Side-chain swaps in a minibinder against a bacterial Hpt domain

The target is a bacterial Hpt domain-containing protein.

Target sequence: MTIDNLKAYGADTDTGLSRCVGNEALYLKLVKMMIEDKNFALLENAIIEGDLNSAFEIAHALKGTTGNLALTPLYDEICEIVEPLRRREDHYDYSSQYQMILTQLHRLSEFAGL

Starting binder: SSELLNRIEELGEEIAETGDEGIFEDLIEELRELRKKFVERNGGQKTANLIDDVLTLVKILRKDGELKEAAKLIVDVVEKRIVEAEIEYNR

Predicted structure:
């Protein structure tokens, strides 16, 4: 995993590195920990069970974390699921939006060499 | 401000040596006090936002038991970014 690979993915690495005070090794470690975050699987489980309260809390936490690391393509897809979850919309296609999140997570993992 | 910055550095160094979770809670509380001081300043919101961002990253590191790395991040932010903000404010 390199800064240049994350840039190629679409991450705003200048912003993410600034939050790590220019510590590249720390930033890359945090990105790896985000890719491996159990909350992605927990979000899927909450959606499958129809537990929109849990799904909102999990997605909101992922939004905060991915936004802080400036992982823009993944962050944007998470934002798309957070808003209908905030409103607890019953008829929103959460499974379809979750697949969009997974697509960006898998892209990020590929660019990171994981 | 200077006293609070020194306390944060001292707590961070102790956690780097010991990994003590109780001392880590004290460090987090001091960082929250530092955030509050920047919120109350004219032009301090950018630094307060930086502290919030750091606290989010610290949550990730703490969840995986990386207390020494989290303390190092806090100390690095204080030394490299918040000292700069103090200098700029006093200019």
């Amino acid at each position: 995993m390199t800064i240049d690979n994350l840039k190629a993915y679409g991450a705003d690495t200048d912003t993410g590195l600034s939050r790590c005070v220019g510590n590249e090794a720390l930033y890359l470690k945090l990105v790896k920990m985000m890719i491996e975050d159990k909350n992605f699987a927990l979000l899927e489980n909450a959606i499958i069970e129809g537990d929109l309260n849990s799904a909102f809390e999990i997605a909101h936490a992922l939004k905060g974390t991915t936004g802080n690391l400036a992982l823009t393509p993944l962050y944007d897809e998470i934002c798309e699921i957070v808003e209908p979850l905030r409103r607890r919309e019953d008829h929103y296609d959460y499974s379809s939006q979750y697949q969009m999140i997974l697509t960006q997570l898998h892209r990020l993992s590929e660019f990171a060499g994981l | 401000s200077s006293e609070l910055l020194n306390r944060i550095e001292e707590l961070g160094e102790e956690i780097a040596e010991t990994g003590d979770e109780g001392i880590f809670e004290d460090l987090i509380e001091e960082l929250r006090e530092l955030r509050k001081k920047f919120v109350e300043r004219n032009g301090g919101q950018k630094t307060a936002n930086l502290i919030d961002d750091v606290l989010t990253l610290v949550k990730i590191l703490r969840k995986d038991g990386e207390l020494k790395e989290a303390a190092k991040l806090i100390v690095d932010v204080v030394e490299k970014r918040i000292v700069e903000a103090e200098i700029e404010y006093n200019r």

All structures and outcomes here are model predictions, so experiments could tell a different story.

The first variant puts asparagine in place of Thr56, in the binder's third helix, and ranks about level with the start. Neither is placed reliably on the target, so there are no contacts to compare. The start remains the working design.

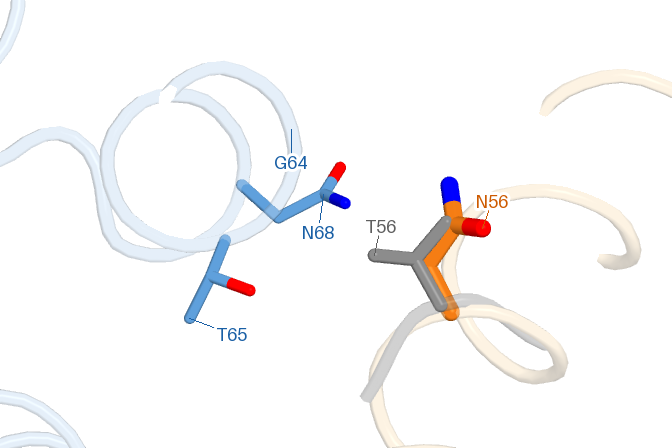
Asparagine in place of Thr56 near target Gly64, Thr65 and Asn68, with the old side chain gray, the new one orange and target residues blue. In every panel, a dashed line is a polar contact in that particular model; a bond that most other predictions lack is treated as absent in the text.

With threonine in place of Ile60 in helix 3 and valine in place of Leu73 in helix 4, the binder ranks lower. Both swaps remove hydrophobic surface, but the binding geometry remains uncertain and neither can be blamed alone.

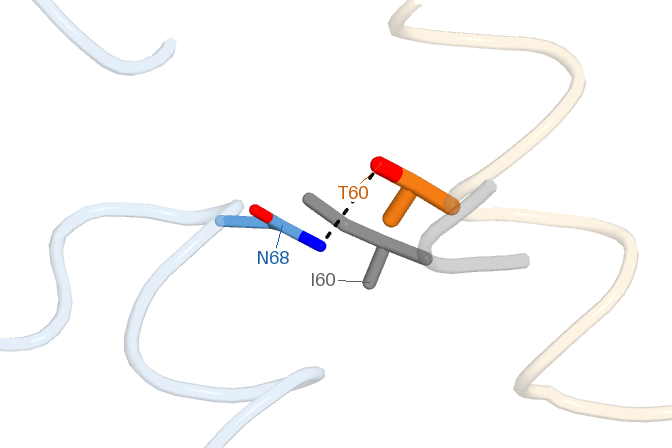
Threonine in place of Ile60 near target Asn68, with the old binder overlaid on the new pose.

Valine in place of Leu57, in helix 3, leaves the ranking essentially unchanged. The model settles on no clear binding mode with either side chain.

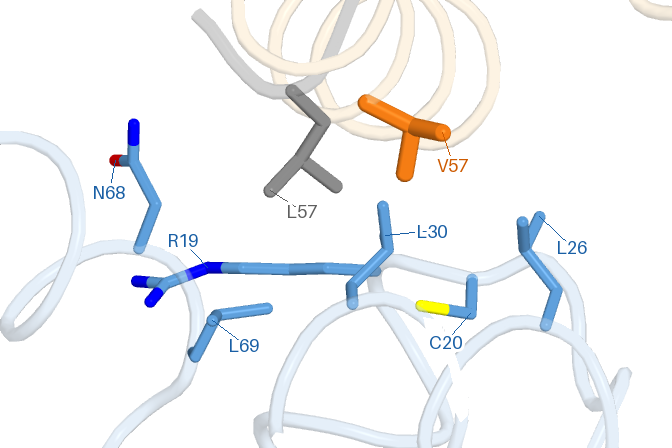
Valine in place of Leu57, with target Arg19, Leu30, Asn68 and Leu69.

Alanine in place of Leu73 underperforms in silico. No dependable contacts explain this, though the result suggests that leucine's nonpolar bulk matters.

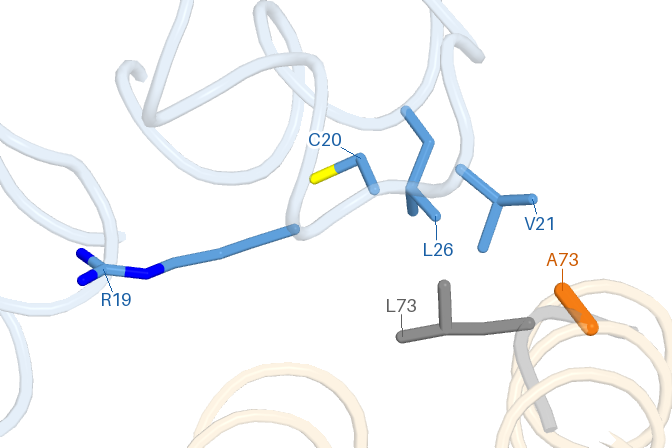
Alanine in place of Leu73, with target Cys20 and Leu26.

Leucine in place of Glu69 and lysine in place of Arg81, both in helix 4, rank far higher and give a new working design. The binder now docks in a well-defined way: Leu69 rests against target Lys29, and Lys81 hydrogen-bonds to target Ser18, including its backbone. Either swap, or both, could account for the gain.

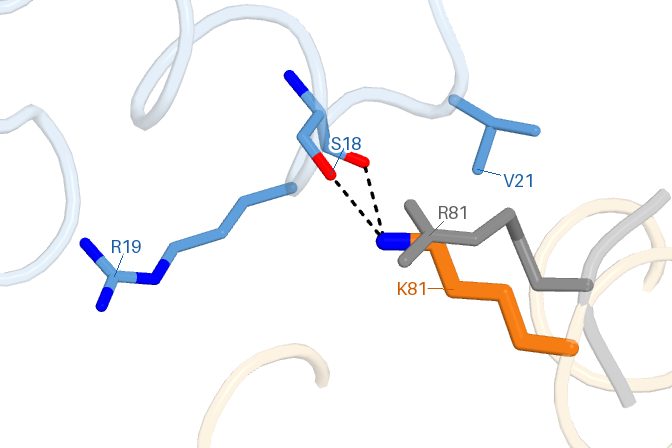
Lysine in place of Arg81, with target Ser18, Arg19 and Val21.

Isoleucine in place of Leu73 is strongly disfavored by the calculation. Leucine sits against target Cys20 and Leu26, whereas the isoleucine variant has no reliable placement. The two are the same size, so shape is the likely issue: isoleucine branches closer to the backbone and suits a helix less well.

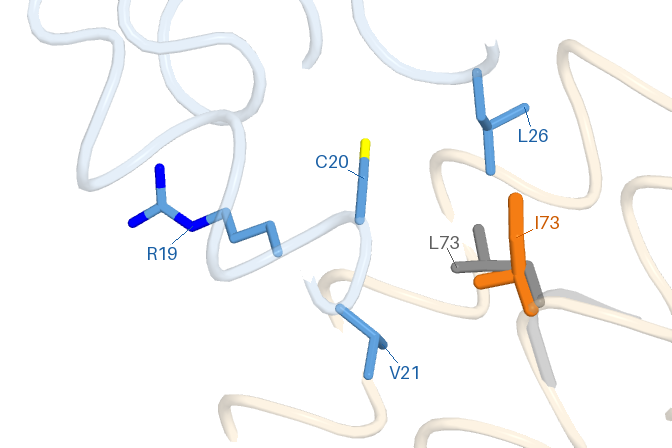
Isoleucine in place of Leu73, overlaid on the earlier design's pose, with target Cys20 and Leu26.

Asparagine in place of Asp64, in helix 3, ranks higher and is carried forward. Both side chains lie against target Met33. A neutral amide probably pays less than a charged carboxylate for shedding water beside that nonpolar residue.

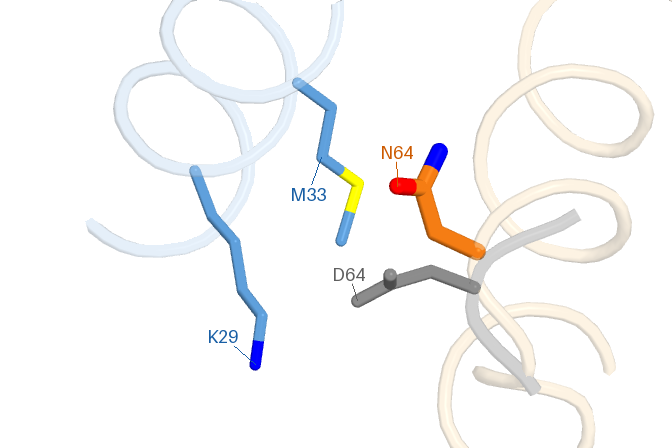
Asparagine in place of Asp64, with target Lys29 and Met33.

With phenylalanine in place of Leu69, the variant ranks far lower. Leucine leans on target Lys29, and with phenylalanine the docking becomes uncertain. The rigid ring may be too bulky for this spot.

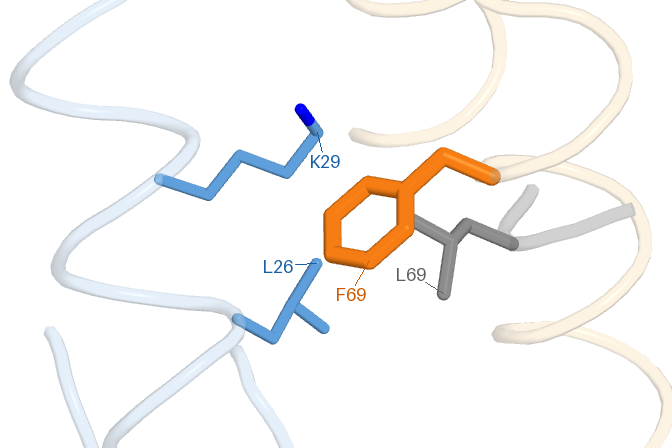
Phenylalanine in place of binder Leu69, with target Leu26 and Lys29.

The next variant has valine in place of Glu9, glutamate in place of Leu69 and valine in place of Glu84. It outperforms the working design in silico and replaces it. Binder residue 69, now back to its starting identity, shifts its contact from target Lys29 to Leu26. Positions 9 (helix 1) and 84 (helix 4) make no lasting contact with the target before or after, so the contacts don't reveal which swap helps. Still, Leu69 is dispensable here, which hints that Lys81 mattered in the earlier pair.

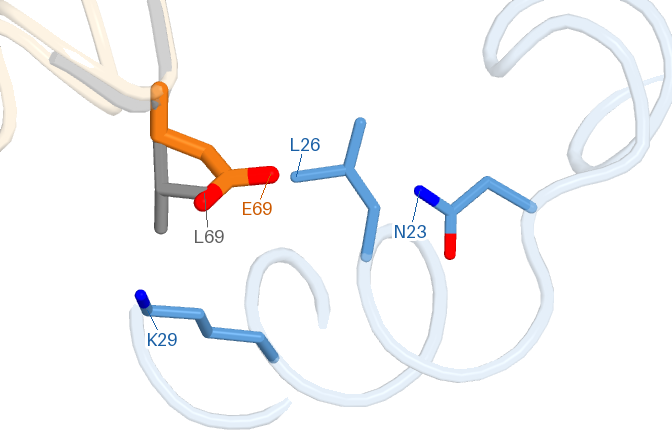
Glutamate in place of binder Leu69, with target Asn23, Leu26 and Lys29.

Methionine in place of Ile60, methionine in place of Asn64 and asparagine in place of Lys81 together underperform by a wide margin in silico. In the working design, Ile60 nestles among target Leu30, Met33, Thr65 and Leu69, while Asn64 meets target Met33 and Lys81 bonds to target Ser18. The variant has no clear binding mode. Asparagine may be too short to reach Ser18, and the flexible methionines may fit poorly, but these effects can't be separated.

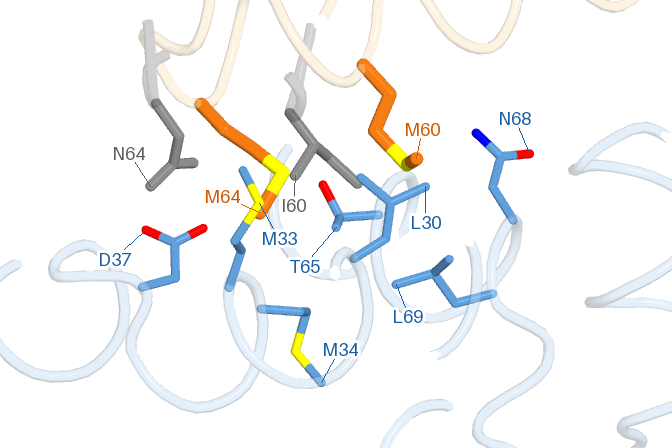
Methionines in place of Ile60 and Asn64, with target Leu30, Met33, Thr65 and Leu69.

Leucine in place of Ile60 with phenylalanine in place of Leu73 ranks about the same, so the working design stays. Leu60 keeps target Leu30 and Met33 but trades Thr65 and Leu69 for Met34, and Phe73 still covers target Cys20 and Leu26. Elsewhere, binder Glu69 picks up target Lys29 and binder Val77 picks up target Val21. Binder Asp53 and Leu57 stop packing against target Arg19, and Asp53 loses its hydrogen bond to target Asn68. The gains and losses seem to cancel.

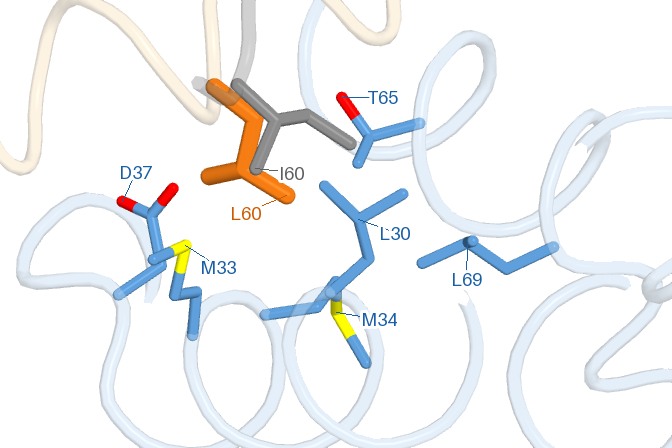
Leucine in place of Ile60, with target Leu30, Met33, Met34, Thr65 and Leu69.

The calculation disfavors aspartate in place of Asn64. The residue still touches target Met33, but binder Leu61 loses its own contact with that methionine. This reversal agrees with the forward swap and supports the idea that a negative charge is unwelcome here.

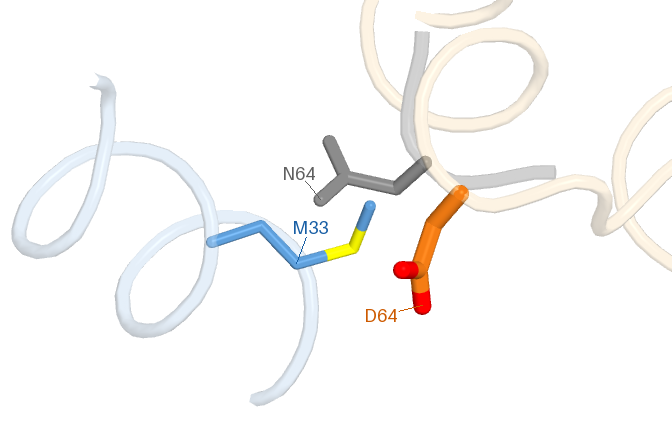
Aspartate in place of Asn64, beside target Met33.

Asparagine in place of Thr56, this time on the current working design, ranks lower. Threonine contacts target Thr65 and Asn68. Asparagine keeps only Asn68, and the hydrogen bond from binder Asp53 to that residue disappears too. The same swap may have been neutral at the start because there was no settled interface to disturb.

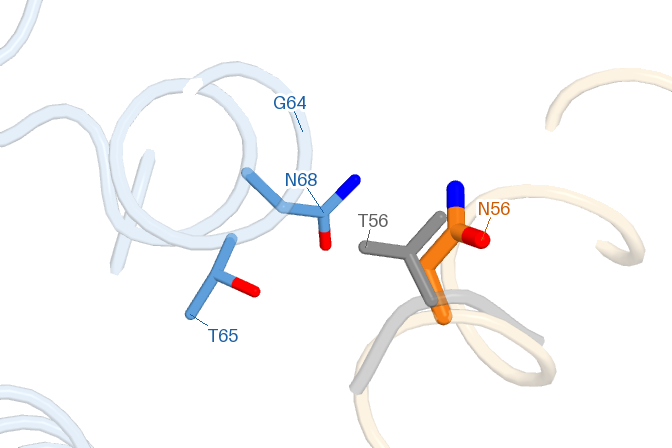
Asparagine in place of Thr56, with target Gly64, Thr65 and Asn68.

A variant with tyrosine in place of Asp53, in helix 3, and serine in place of Leu73 ranks far lower. Asp53 lies along target Arg19, forms a salt bridge with it and hydrogen-bonds to target Asn68, while Leu73 covers target Cys20 and Leu26. After the swaps, the model can't place the binder with confidence. Losing the charge and losing the hydrophobic cover could both contribute.

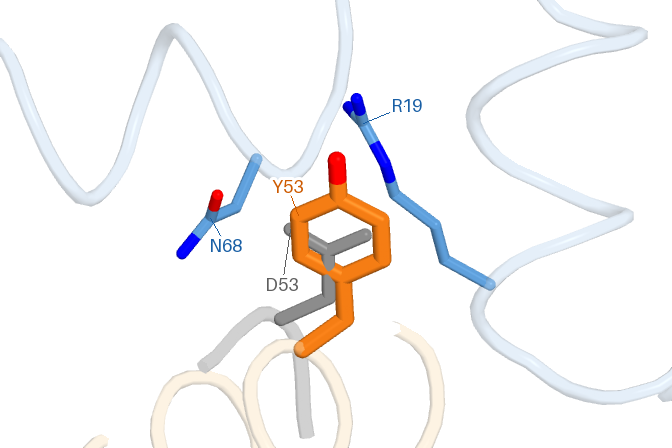
Tyrosine in place of Asp53, with target Arg19 and Asn68.

Alanine in place of Leu57 underperforms heavily in silico. Leucine reaches in among target Arg19, Leu30, Asn68 and Leu69, and trimming it leaves the docking unresolved. A methyl group presumably leaves a cavity in the middle of the interface.

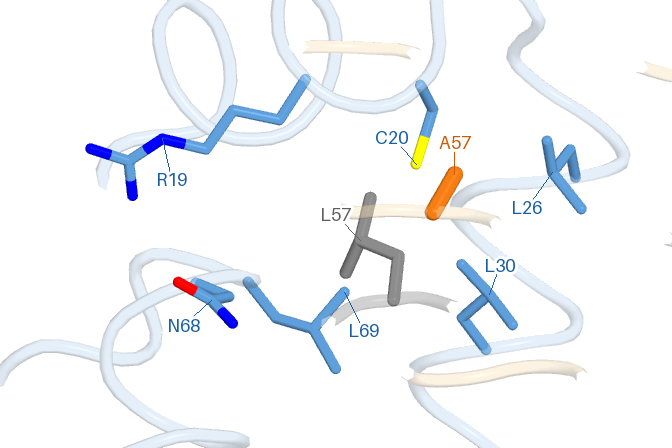
Alanine in place of Leu57, with target Arg19, Leu30, Asn68 and Leu69.

Tyrosine in place of Asp53, lysine in place of Thr56 and phenylalanine in place of Ile60 are together strongly disfavored by the calculation. Tyr53 touches and hydrogen-bonds to target Arg19 and Asn68, but the salt bridge is gone. Lys56 loses target Thr65 and only grazes Asn68, and Phe60 exchanges target Leu69 for Met34. In helix 4, binder Val77 and Lys81 take over from Asp76 against target Val21, and Lys81 loses its bonds to target Ser18. The larger side chains may shift the binder enough to break polar contacts some distance away, though no single swap can be held responsible.

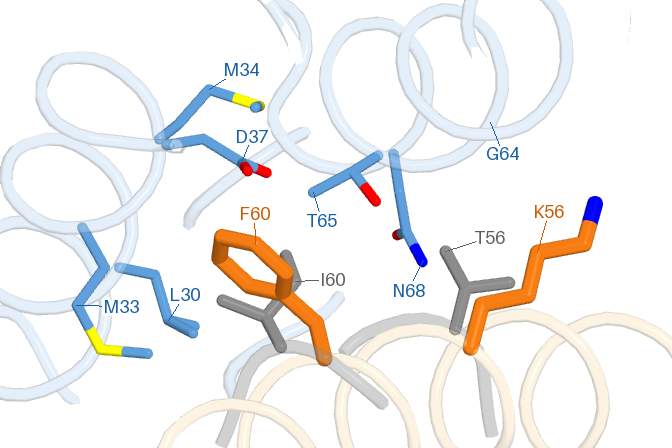
Phenylalanine in place of Ile60 and lysine in place of Thr56, with target Leu30, Met33, Met34, Thr65 and Asn68.

The best design overall has valine in place of Glu9, asparagine in place of Asp64, lysine in place of Arg81 and valine in place of Glu84. It ranks far higher than the start, and its interface is predicted with confidence.

Final binder: SSELLNRIVELGEEIAETGDEGIFEDLIEELRELRKKFVERNGGQKTANLIDDVLTLVKILRKNGELKEAAKLIVDVVEKKIVVAEIEYNR

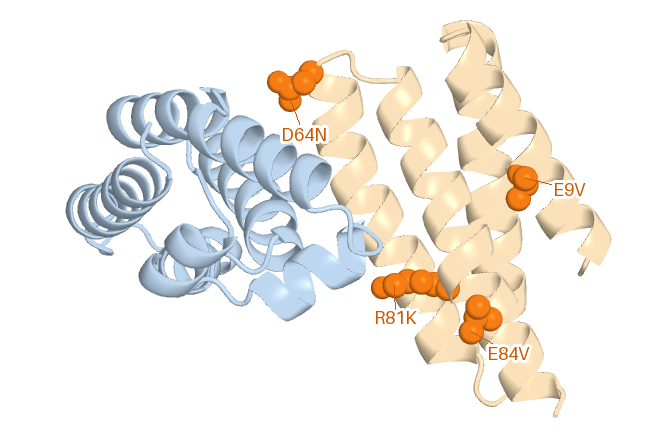
The whole final complex, with the target pale blue, the binder pale orange and side chains that differ from the start as orange spheres.

Against this target, the predictions favor a hydrophobic center built from binder helices 3 and 4. Leu57, Ile60 and Leu61 cover the target patch around Leu30 and Met33, and Leu73 covers target Cys20 and Leu26. Beside them, the preference is for a compact threonine at 56, against target Thr65 and Asn68, and a neutral asparagine at 64, against target Met33.

Around that center, the favored design matches the target's polar groups. Binder Asp53, Lys63 and the loop residue Glu66 form salt bridges with target Arg19, Asp37 and Lys29, respectively, and binder Lys81 hydrogen-bonds to target Ser18. Binder Asp76 and Lys80 rest on target Val21. Positions 61, 63, 66, 76 and 80 are never varied, so their roles come from the modelled structure alone.

The predictions argue against alanine at binder position 57 or 73, isoleucine at 73, phenylalanine at 69, aspartate at 64 and asparagine at 56. Combinations that remove Asp53 or Lys81 also fare poorly. Leucine at 60 paired with phenylalanine at 73 is tolerated, so the center seems to allow some variation, provided the side chains stay large, nonpolar and suitably shaped.